# Fitting a minibinder to SixA from Truepera

The surface covered by this binder was a largely hydrophobic stretch of strands and flanking helices, with arginines along one rim. It belongs to the phosphohistidine phosphatase SixA from Truepera, and the sequence shown may be a single domain. The 69-residue binder lay across it with two helices and their connecting loop.

Target: MITLLLIRHALADEHGPNYPDDSLRPLVDKGHQQAAALAETLSALAINLDRLFTSPYRRALETAEPLASCVATGKLEPLEALADEDYPQLLAELEAQLADGAETVALVGHEPYLSELASLLLVGDPQAVEIDFKKAALMVLTGPLAPGQMSLAMMLPPRVYRRLAKHKG

Starting binder: MPLTKKEQKIFEHQKEDSKFKFRMMKKAGFSKEDILESLLQAVNVQAQYWSKKLYKKIVKEVERIVLFN

Predicted complex (target, then binder):
Amino acid sequence: MITLLLIRHALADEHGPNYPDDSLRPLVDKGHQQAAALAETLSALAINLDRLFTSPYRRALETAEPLASCVATGKLEPLEALADEDYPQLLAELEAQLADGAETVALVGHEPYLSELASLLLVGDPQAVEIDFKKAALMVLTGPLAPGQMSLAMMLPPRVYRRLAKHKG
Amino acid sequence: MPLTKKEQKIFEHQKEDSKFKFRMMKKAGFSKEDILESLLQAVNVQAQYWSKKLYKKIVKEVERIVLFN
């Protein structure tokens, strides 16, 4: 049994000549604000992460950086499989790395891969379920980490969690 | 028609998760409207592979949990 948080990287700069290597494209200011607000939201929800994995692409790393405060060790763990969009490799690596009893895990990555991964975990087919997964949004899945075995417990787009920050402010 | 055994298990799981998430989000300061929006977004995604009967029962239960607590 695991609680799996899927997080799409926050708002990033536009494609263009400034980024011949797309993996180096960074968040914009609003994207940084979204990532910070998400970290505050996880804290407000009392969500403590056992592990935090991220695609090594800059926009995903930058989204994940504020979330490291929600991990006891503060450790942010790049995982190539989140950029390579390789479901078997990702699930194998997660199963191996989580064998030590980690119960709450976050993955920061990209579309359409995260929606496809969610569909795979929910129904066993990465193409069966359409998900409108906004940048900086959070999905929470619960259950055994296996195809077709999980449930979608919550979706939290930045429109909703940024209203929480507004209310506090 | 009654829910199948599998559907009843899904319903009970969704009910318990919704209660837990409602309490967690309310304690964090979310409004009832925002909690309902968040929980129903997840239900609506999963409705793509549920029967209409199961979906309707889950929606009614989520609304009951959020609006009457």

No experiment stands behind the structures or binding outcomes; all were predicted. Each candidate carried swaps in the parent sequence, the best binder up to that point. Swapped residues are the binder's, and the partners they touch are the target's.

## Candidate 1

Asp17Asn altered a hydrogen-bond partner of target Thr142, and Phe30Leu shrank a loop residue nestled among Thr41, Leu45, Leu156, Val160, Tyr161 and Leu164. Leu39Tyr and Gln48Gly changed residues near Ala153 and against Val129 and Glu130, respectively. Against the parent sequence, predicted binding was far weaker. No reliable placement emerged; underfilling the hydrophobic pocket was one possible cause.

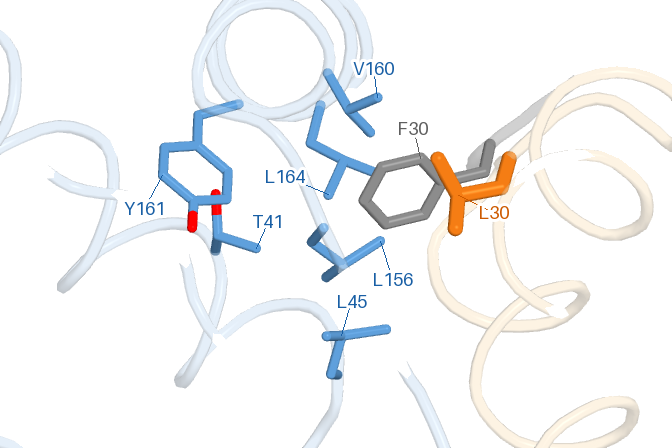
Phe30Leu among target Leu45, Leu156 and Tyr161, with the old side chain gray, the new orange and the target blue. In every panel, a dashed line is a polar contact in that particular model; some don't hold up in repeat predictions, and the text doesn't count them.

## Candidate 2

Glu37Asp shortened the salt-bridge partner of target Arg159 and Arg163, while Ala42Leu added bulk against Leu152 and Met154. Gln48Gly and Tyr49Phe changed neighbors of Val129. Carrying these, the binder was expected to attach much less firmly. Leu42 reached Met155, but the binder shifted and positions 37, 48 and 49 lost steady contact, perhaps levered away by the leucine.

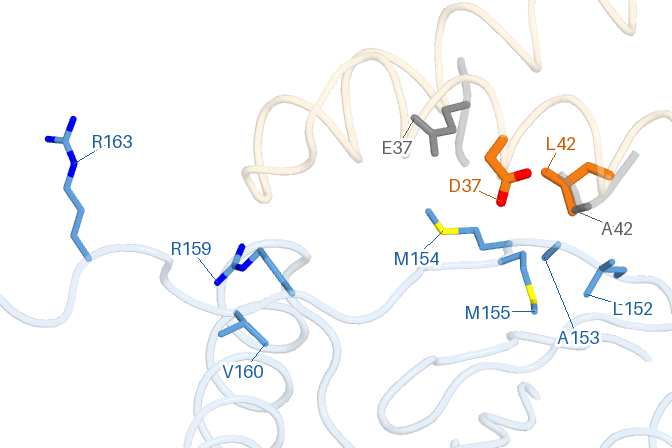
Ala42Leu and Glu37Asp with target Leu152, Met154, Arg159 and Arg163.

## Candidate 3

Asp17Glu, Lys21Ile, Phe30Ser and Gln46Lys replaced residues touching, respectively, target Thr142, Met154, the hydrophobic pocket and Leu152. In the prediction, they made the binder far inferior to its parent. It could not be placed with confidence. Serine would leave the pocket largely empty, though any of the swaps might have contributed.

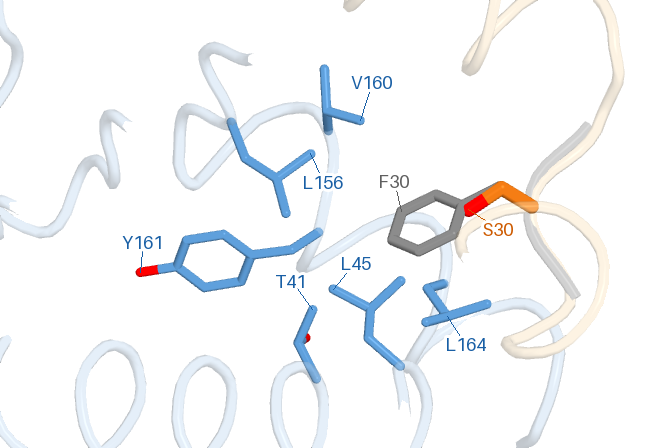
Phe30Ser, overlaid on the parent's pose, near target Leu45, Leu156 and Tyr161.

## Candidate 4

Ala28Ser added a hydroxyl against target Ala44 and Leu45, and Ser38Asp replaced a side chain hydrogen-bonded to the Met155 backbone. Modelled association seemed to deteriorate sharply, with no dependable pose. Aspartate normally cannot donate a hydrogen bond as serine does, and burying its charge could be costly.

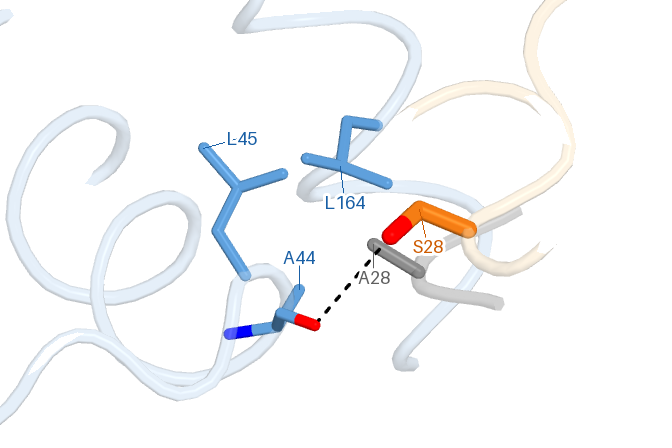
Ala28Ser beside target Ala44, Leu45 and Leu164.

## Candidate 5

His13Gln changed a residue grazing target Thr142 and Ser151, and Glu37Gln neutralized the arginines' partner. Ala42Trp enlarged the side chain facing Leu152 and Met154; Gln48Asn shortened the one reaching Glu130. Predicted binding was greatly reduced, and the placement uncertain. Crowding by tryptophan and loss of charge pairing were both plausible causes.

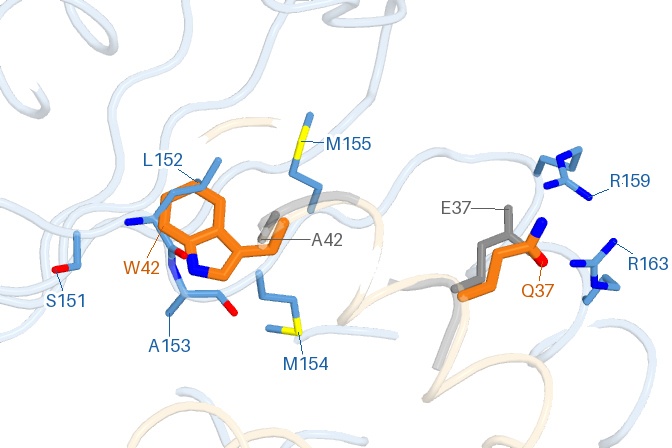
Ala42Trp and Glu37Gln, overlaid on the parent's pose, with target Leu152, Met154, Arg159 and Arg163.

## Candidate 6

Asp34Glu lengthened an acid touching target Val160 and Arg163, while Gln48Arg replaced the glutamine bonded to the Glu130 backbone. Relative to the parent sequence, computed binding was much weaker. No trustworthy pose remained to explain why keeping the acid had not been enough.

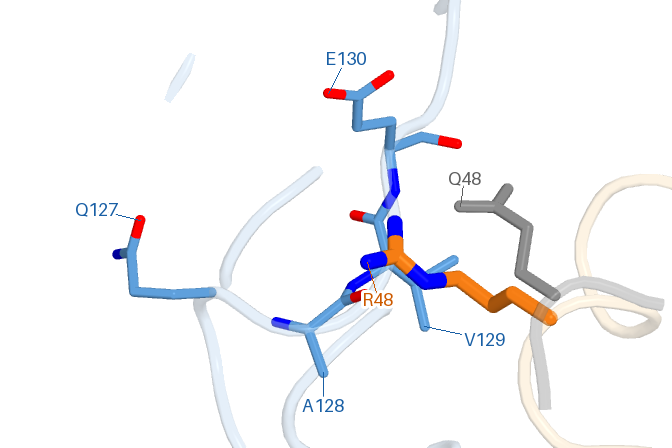
Gln48Arg, overlaid on the parent's pose, beside target Val129 and Glu130.

## Candidate 7

Ala28Thr and Leu39Arg enlarged residues beside target Ala44 and Ala153, respectively. Glu37Tyr removed the arginines' partner, and Tyr49Leu took the ring away from Leu122, Val123 and Val129. This binder was predicted to hold less firmly. Tyr37 lay against Pro157, Arg159 and Val160, apparently a poor exchange for salt bridges, and Leu49 no longer reached Leu122.

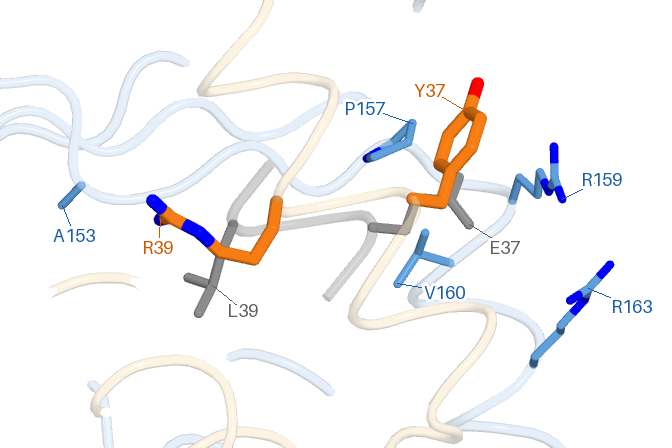
Glu37Tyr and Leu39Arg with target Ala153, Pro157, Arg159 and Arg163.

## Candidate 8

Met25Ile put a branched side chain against target Leu45 and Met154, and Gln41Phe put a ring against Met155. The pair left the binder far inferior in modelled binding, without a credible placement. Both swaps offered hydrophobic surface, so shape may have been the problem.

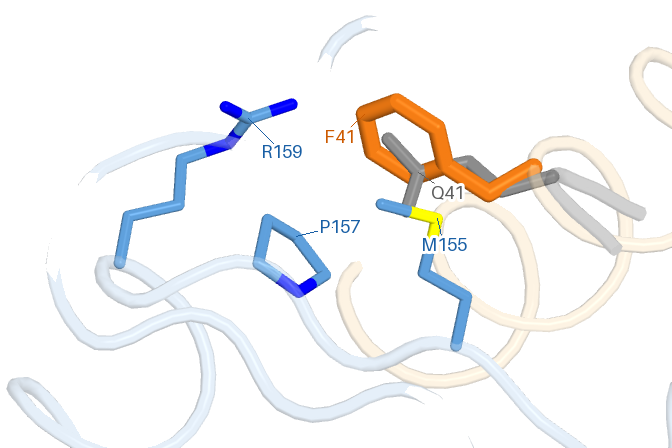
Gln41Phe near target Met155, Pro157 and Arg159.

## Candidate 9

His13Lys changed the residue skimming target Thr142 and Ser151, and Met24Glu replaced a methionine resting on Leu45. Predicted association seemed to improve. Lys13 hydrogen-bonded to Thr142 and met Ser151, while Glu24 scarcely reached Leu45. Binder Ser38 also gained a backbone-to-backbone hydrogen bond with target Met155, suggesting closer seating, though neither swap could be credited alone. Both were carried into the new parent sequence.

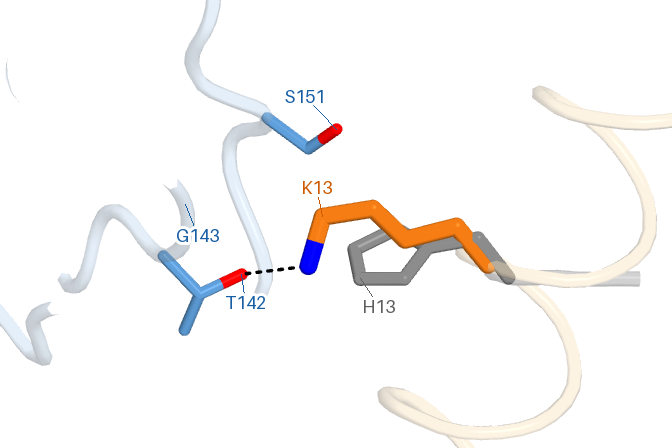
His13Lys with target Thr142, Gly143 and Ser151.

## Candidate 10

Lys13His restored histidine beside target Thr142, and Lys21Trp enlarged the residue lying on Ala153 and Met154. Ala47Gly changed a position without steady contact, and Tyr49Phe removed a hydroxyl near Leu122, Val123 and Val129. Computed binding was, tentatively, improved. Trp21 spread across Ile47, Val140 and Met154, a hydrophobic patch plausibly better suited to an indole than to lysine. His13 kept the Thr142 bond, Phe49 kept its neighbors, and binder Gln14 gained a bond to the target's Leu152 backbone. This became the parent sequence, retaining Glu24.

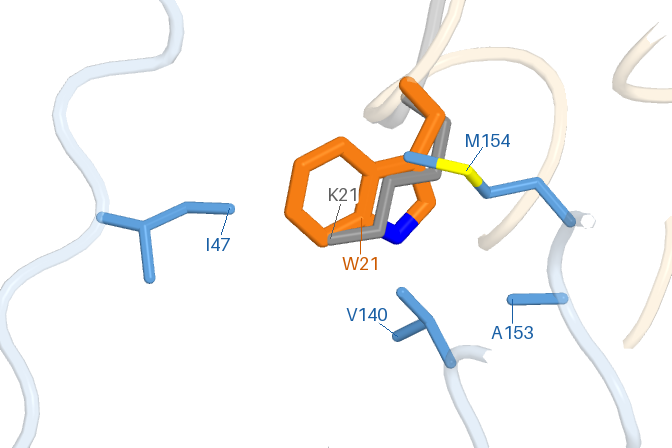
Lys21Trp with target Ile47, Val140, Ala153 and Met154.

## Candidate 11

Asp17Leu removed a hydrogen-bond partner of target Thr142, and Ala28Glu placed charge beside Ala44 and Leu45. Phe30Leu and Phe49Lys took the rings from the pocket and the Leu122 patch. Against the parent sequence, binding was predicted to be weaker. Glu28 found target Lys168, but Leu30 retained only Val160 and Leu164, and Lys49 only Val123. The salt bridge apparently could not repay the lost packing.

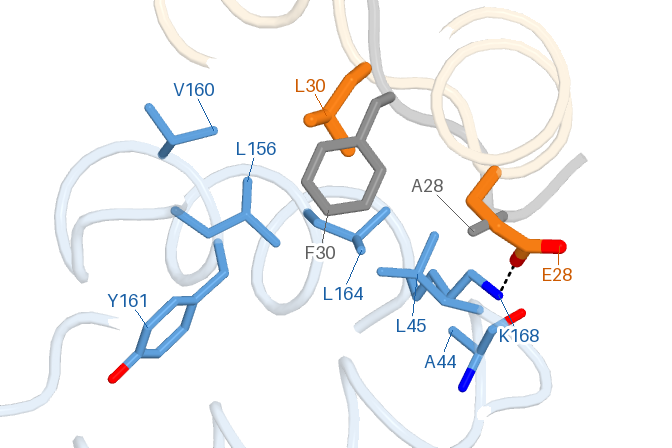
Phe30Leu and Ala28Glu with target Ala44, Val160, Leu164 and Lys168.

## Candidate 12

Glu37Tyr and Gln48Lys replaced the partners of the target's arginines and Glu130 backbone. Ser38Met and Ala42Tyr enlarged small residues facing Met155 and Leu152, respectively. With these, the binder was expected to attach far less firmly. No convincing pose emerged, possibly because the added bulk kept the second helix off the strand.

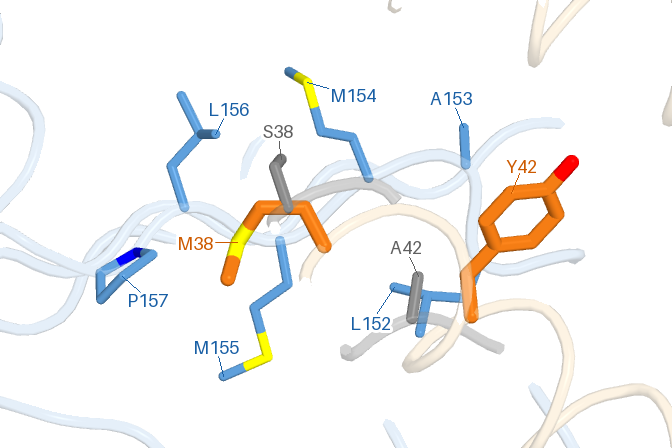
Ser38Met and Ala42Tyr along target Leu152, Met154 and Met155.

## Candidate 13

Trp21Ser and Phe49Gln removed rings from the target's Val140 and Leu122 patches. Phe30Tyr added a hydroxyl in the pocket, and Gln48His altered the Glu130 partner. These made the binder much inferior in predicted binding. Ser21 and His48 made only glancing contacts, Gln49 kept just Val123, and Tyr30 lost Thr41, Leu156 and Tyr161. Several hydrophobic anchors had probably loosened together.

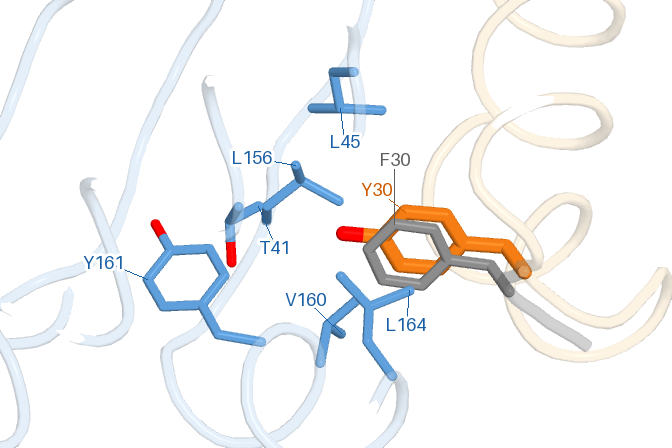
Phe30Tyr among target Thr41, Leu45, Leu156 and Tyr161.

## Candidate 14

Gly29Pro changed a loop residue brushing target Leu164. Asp34Pro and Glu37Met removed the acids facing Arg163, and Ala42Pro replaced the alanine against Leu152 and Met154. Modelled association seemed to deteriorate severely, leaving no assured placement. Besides the lost charges, proline lacks a backbone amide hydrogen and could have distorted the second helix.

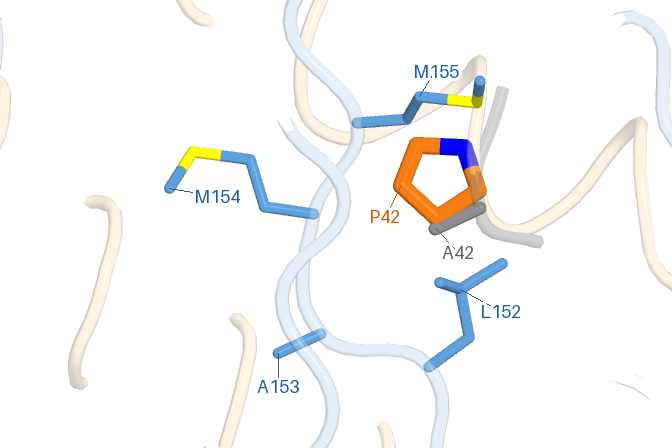
Ala42Pro beside target Leu152, Ala153 and Met154.

## Candidate 15

Leu39His changed a residue in slight contact with target Ala153 and Met154, while Ala42Met lengthened the one against Leu152 and Met154. Predicted binding was reduced. His39 made no steady contact. Met42 added Ala153, but binder His13 and Asp17 lost their bonds to target Thr142, as though the methionine had nudged the first helix aside.

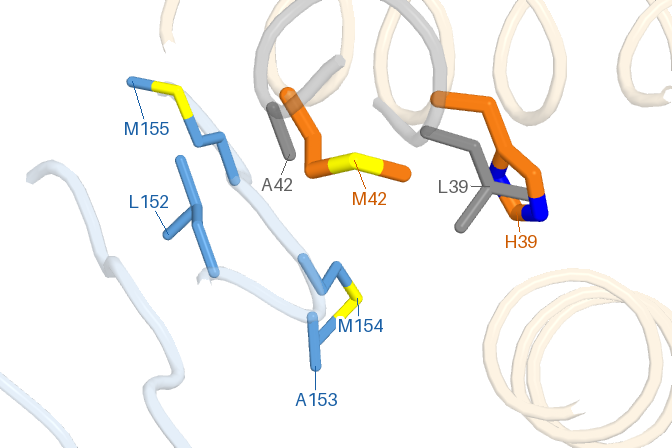
Ala42Met and Leu39His along target Leu152, Ala153 and Met154.

## Candidate 16

Gln14Tyr and Ser38Met replaced residues bonded to the target backbone at Leu152 and Met155. Glu37Val removed the arginines' partner, and Val45Trp enlarged the contact with Ile131 and Leu152. Computed binding was far weaker than the parent's. Tyr14 kept its bond and Trp45 also reached Leu122, Val123 and Val129. However, the salt bridges at 37 and hydrogen bonds at 38 vanished, which probably outweighed the extra packing.

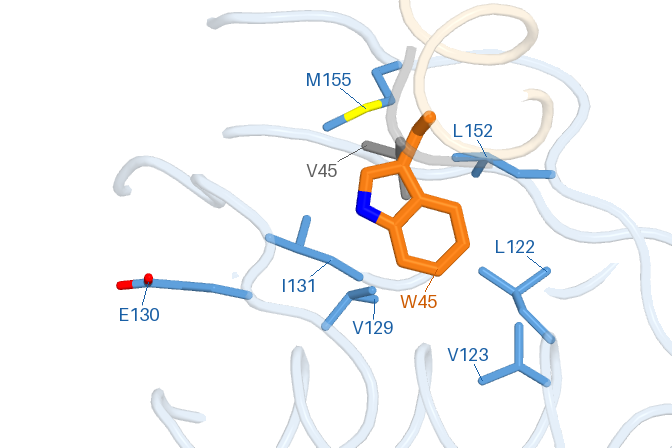
Val45Trp among target Leu122, Val123, Val129, Ile131 and Leu152.

## Candidate 17

Asp34Glu lengthened the partner of target Arg163, and Ala42Leu added bulk against Leu152 and Met154. The binder was predicted to attach much less firmly. Glu34 kept the salt bridge and Leu42 added Ala153, yet the first helix lost its parental hydrogen bonds to target Thr142 and Leu152. The resemblance to candidate 15 pointed to crowding at position 42.

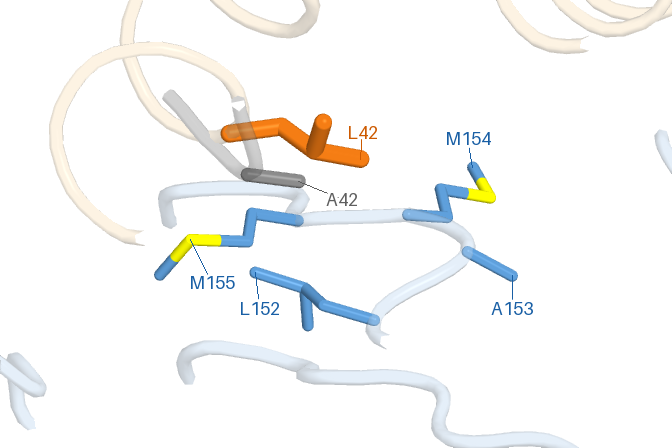
Ala42Leu against target Leu152, Ala153 and Met154.

## Candidate 18

Ala42Gly removed the methyl facing target Leu152 and Met154, and Phe49Tyr restored the hydroxyl near Leu122, Val123 and Val129. In modelled binding, this candidate was roughly on par with the parent sequence, which was kept. Gly42 only brushed the strand, and Tyr49 retained the same neighbors. Position 42 apparently tolerated shrinking, and either ring seemed to serve at 49.

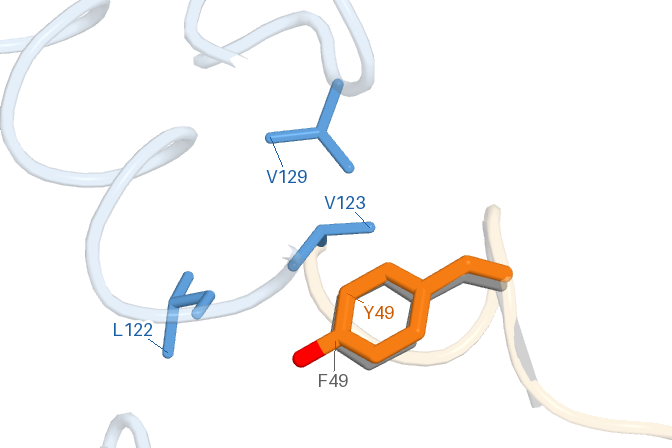
Phe49Tyr with target Leu122, Val123 and Val129.

## Candidate 19

Gln14Leu removed a hydrogen bond to target Leu152, and Val45Leu enlarged the residue against Ile131 and Leu152. Ala28Ser and Leu39Arg put polar groups beside Ala44 and Ala153, respectively. Predicted association seemed to deteriorate greatly. Ser28 and Arg39 bonded to those alanines' backbones, and position 45 kept its neighbors, but Leu14 lost steady contact and binder His13 left target Thr142. The contacts did not fully explain so large a drop.

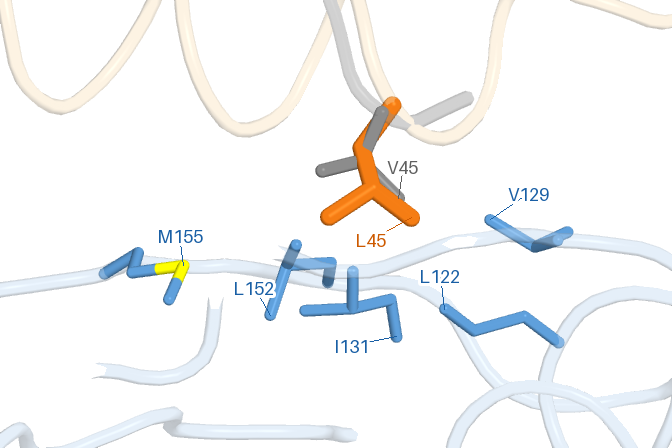
Val45Leu near target Ile131, Leu152 and Met155.

## What this surface wants

The best design was candidate 10, confidently placed and predicted to bind far better than the start. Its net swaps were Lys21Trp, Met24Glu, Ala47Gly and Tyr49Phe.

Final binder: MPLTKKEQKIFEHQKEDSKFWFREMKKAGFSKEDILESLLQAVNVQGQFWSKKLYKKIVKEVERIVLFN

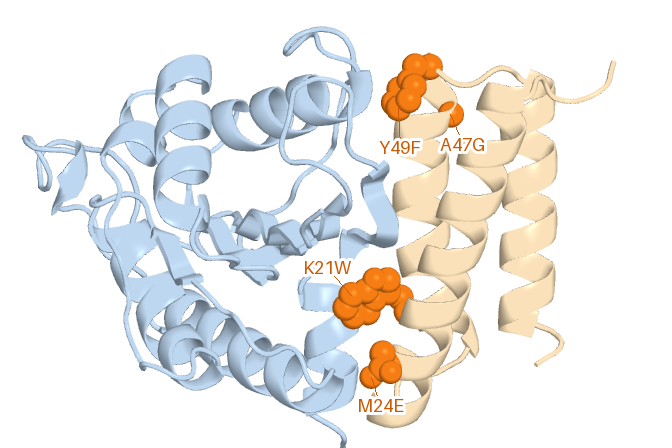
The whole final complex, with the target pale blue, the binder pale orange and side chains differing from the start as orange spheres.

Because swaps always came in groups, preferences at single positions remain inferences. The predictions favored aromatic anchors on the binder: Trp21 over target Ile47, Val140 and Met154, Phe30 in the pocket lined by Leu45, Leu156 and Tyr161, and phenylalanine or tyrosine at 49 against Leu122, Val123 and Val129. Between them, they favored compact binder residues: Ala28, Ser38 bonded to the target's Met155 backbone, alanine or glycine at 42, and Val45.

The favored polar contacts paired binder Asp34 and Glu37 with the target's arginine rim, His13 and Asp17 with target Thr142, and glutamines 14, 46 and 48 with the target backbone. The predictions argued against shrinking the aromatic anchors, enlarging positions 38 or 42, altering the rim acids or putting proline in the second helix. New contacts rarely helped when established ones were lost along the way.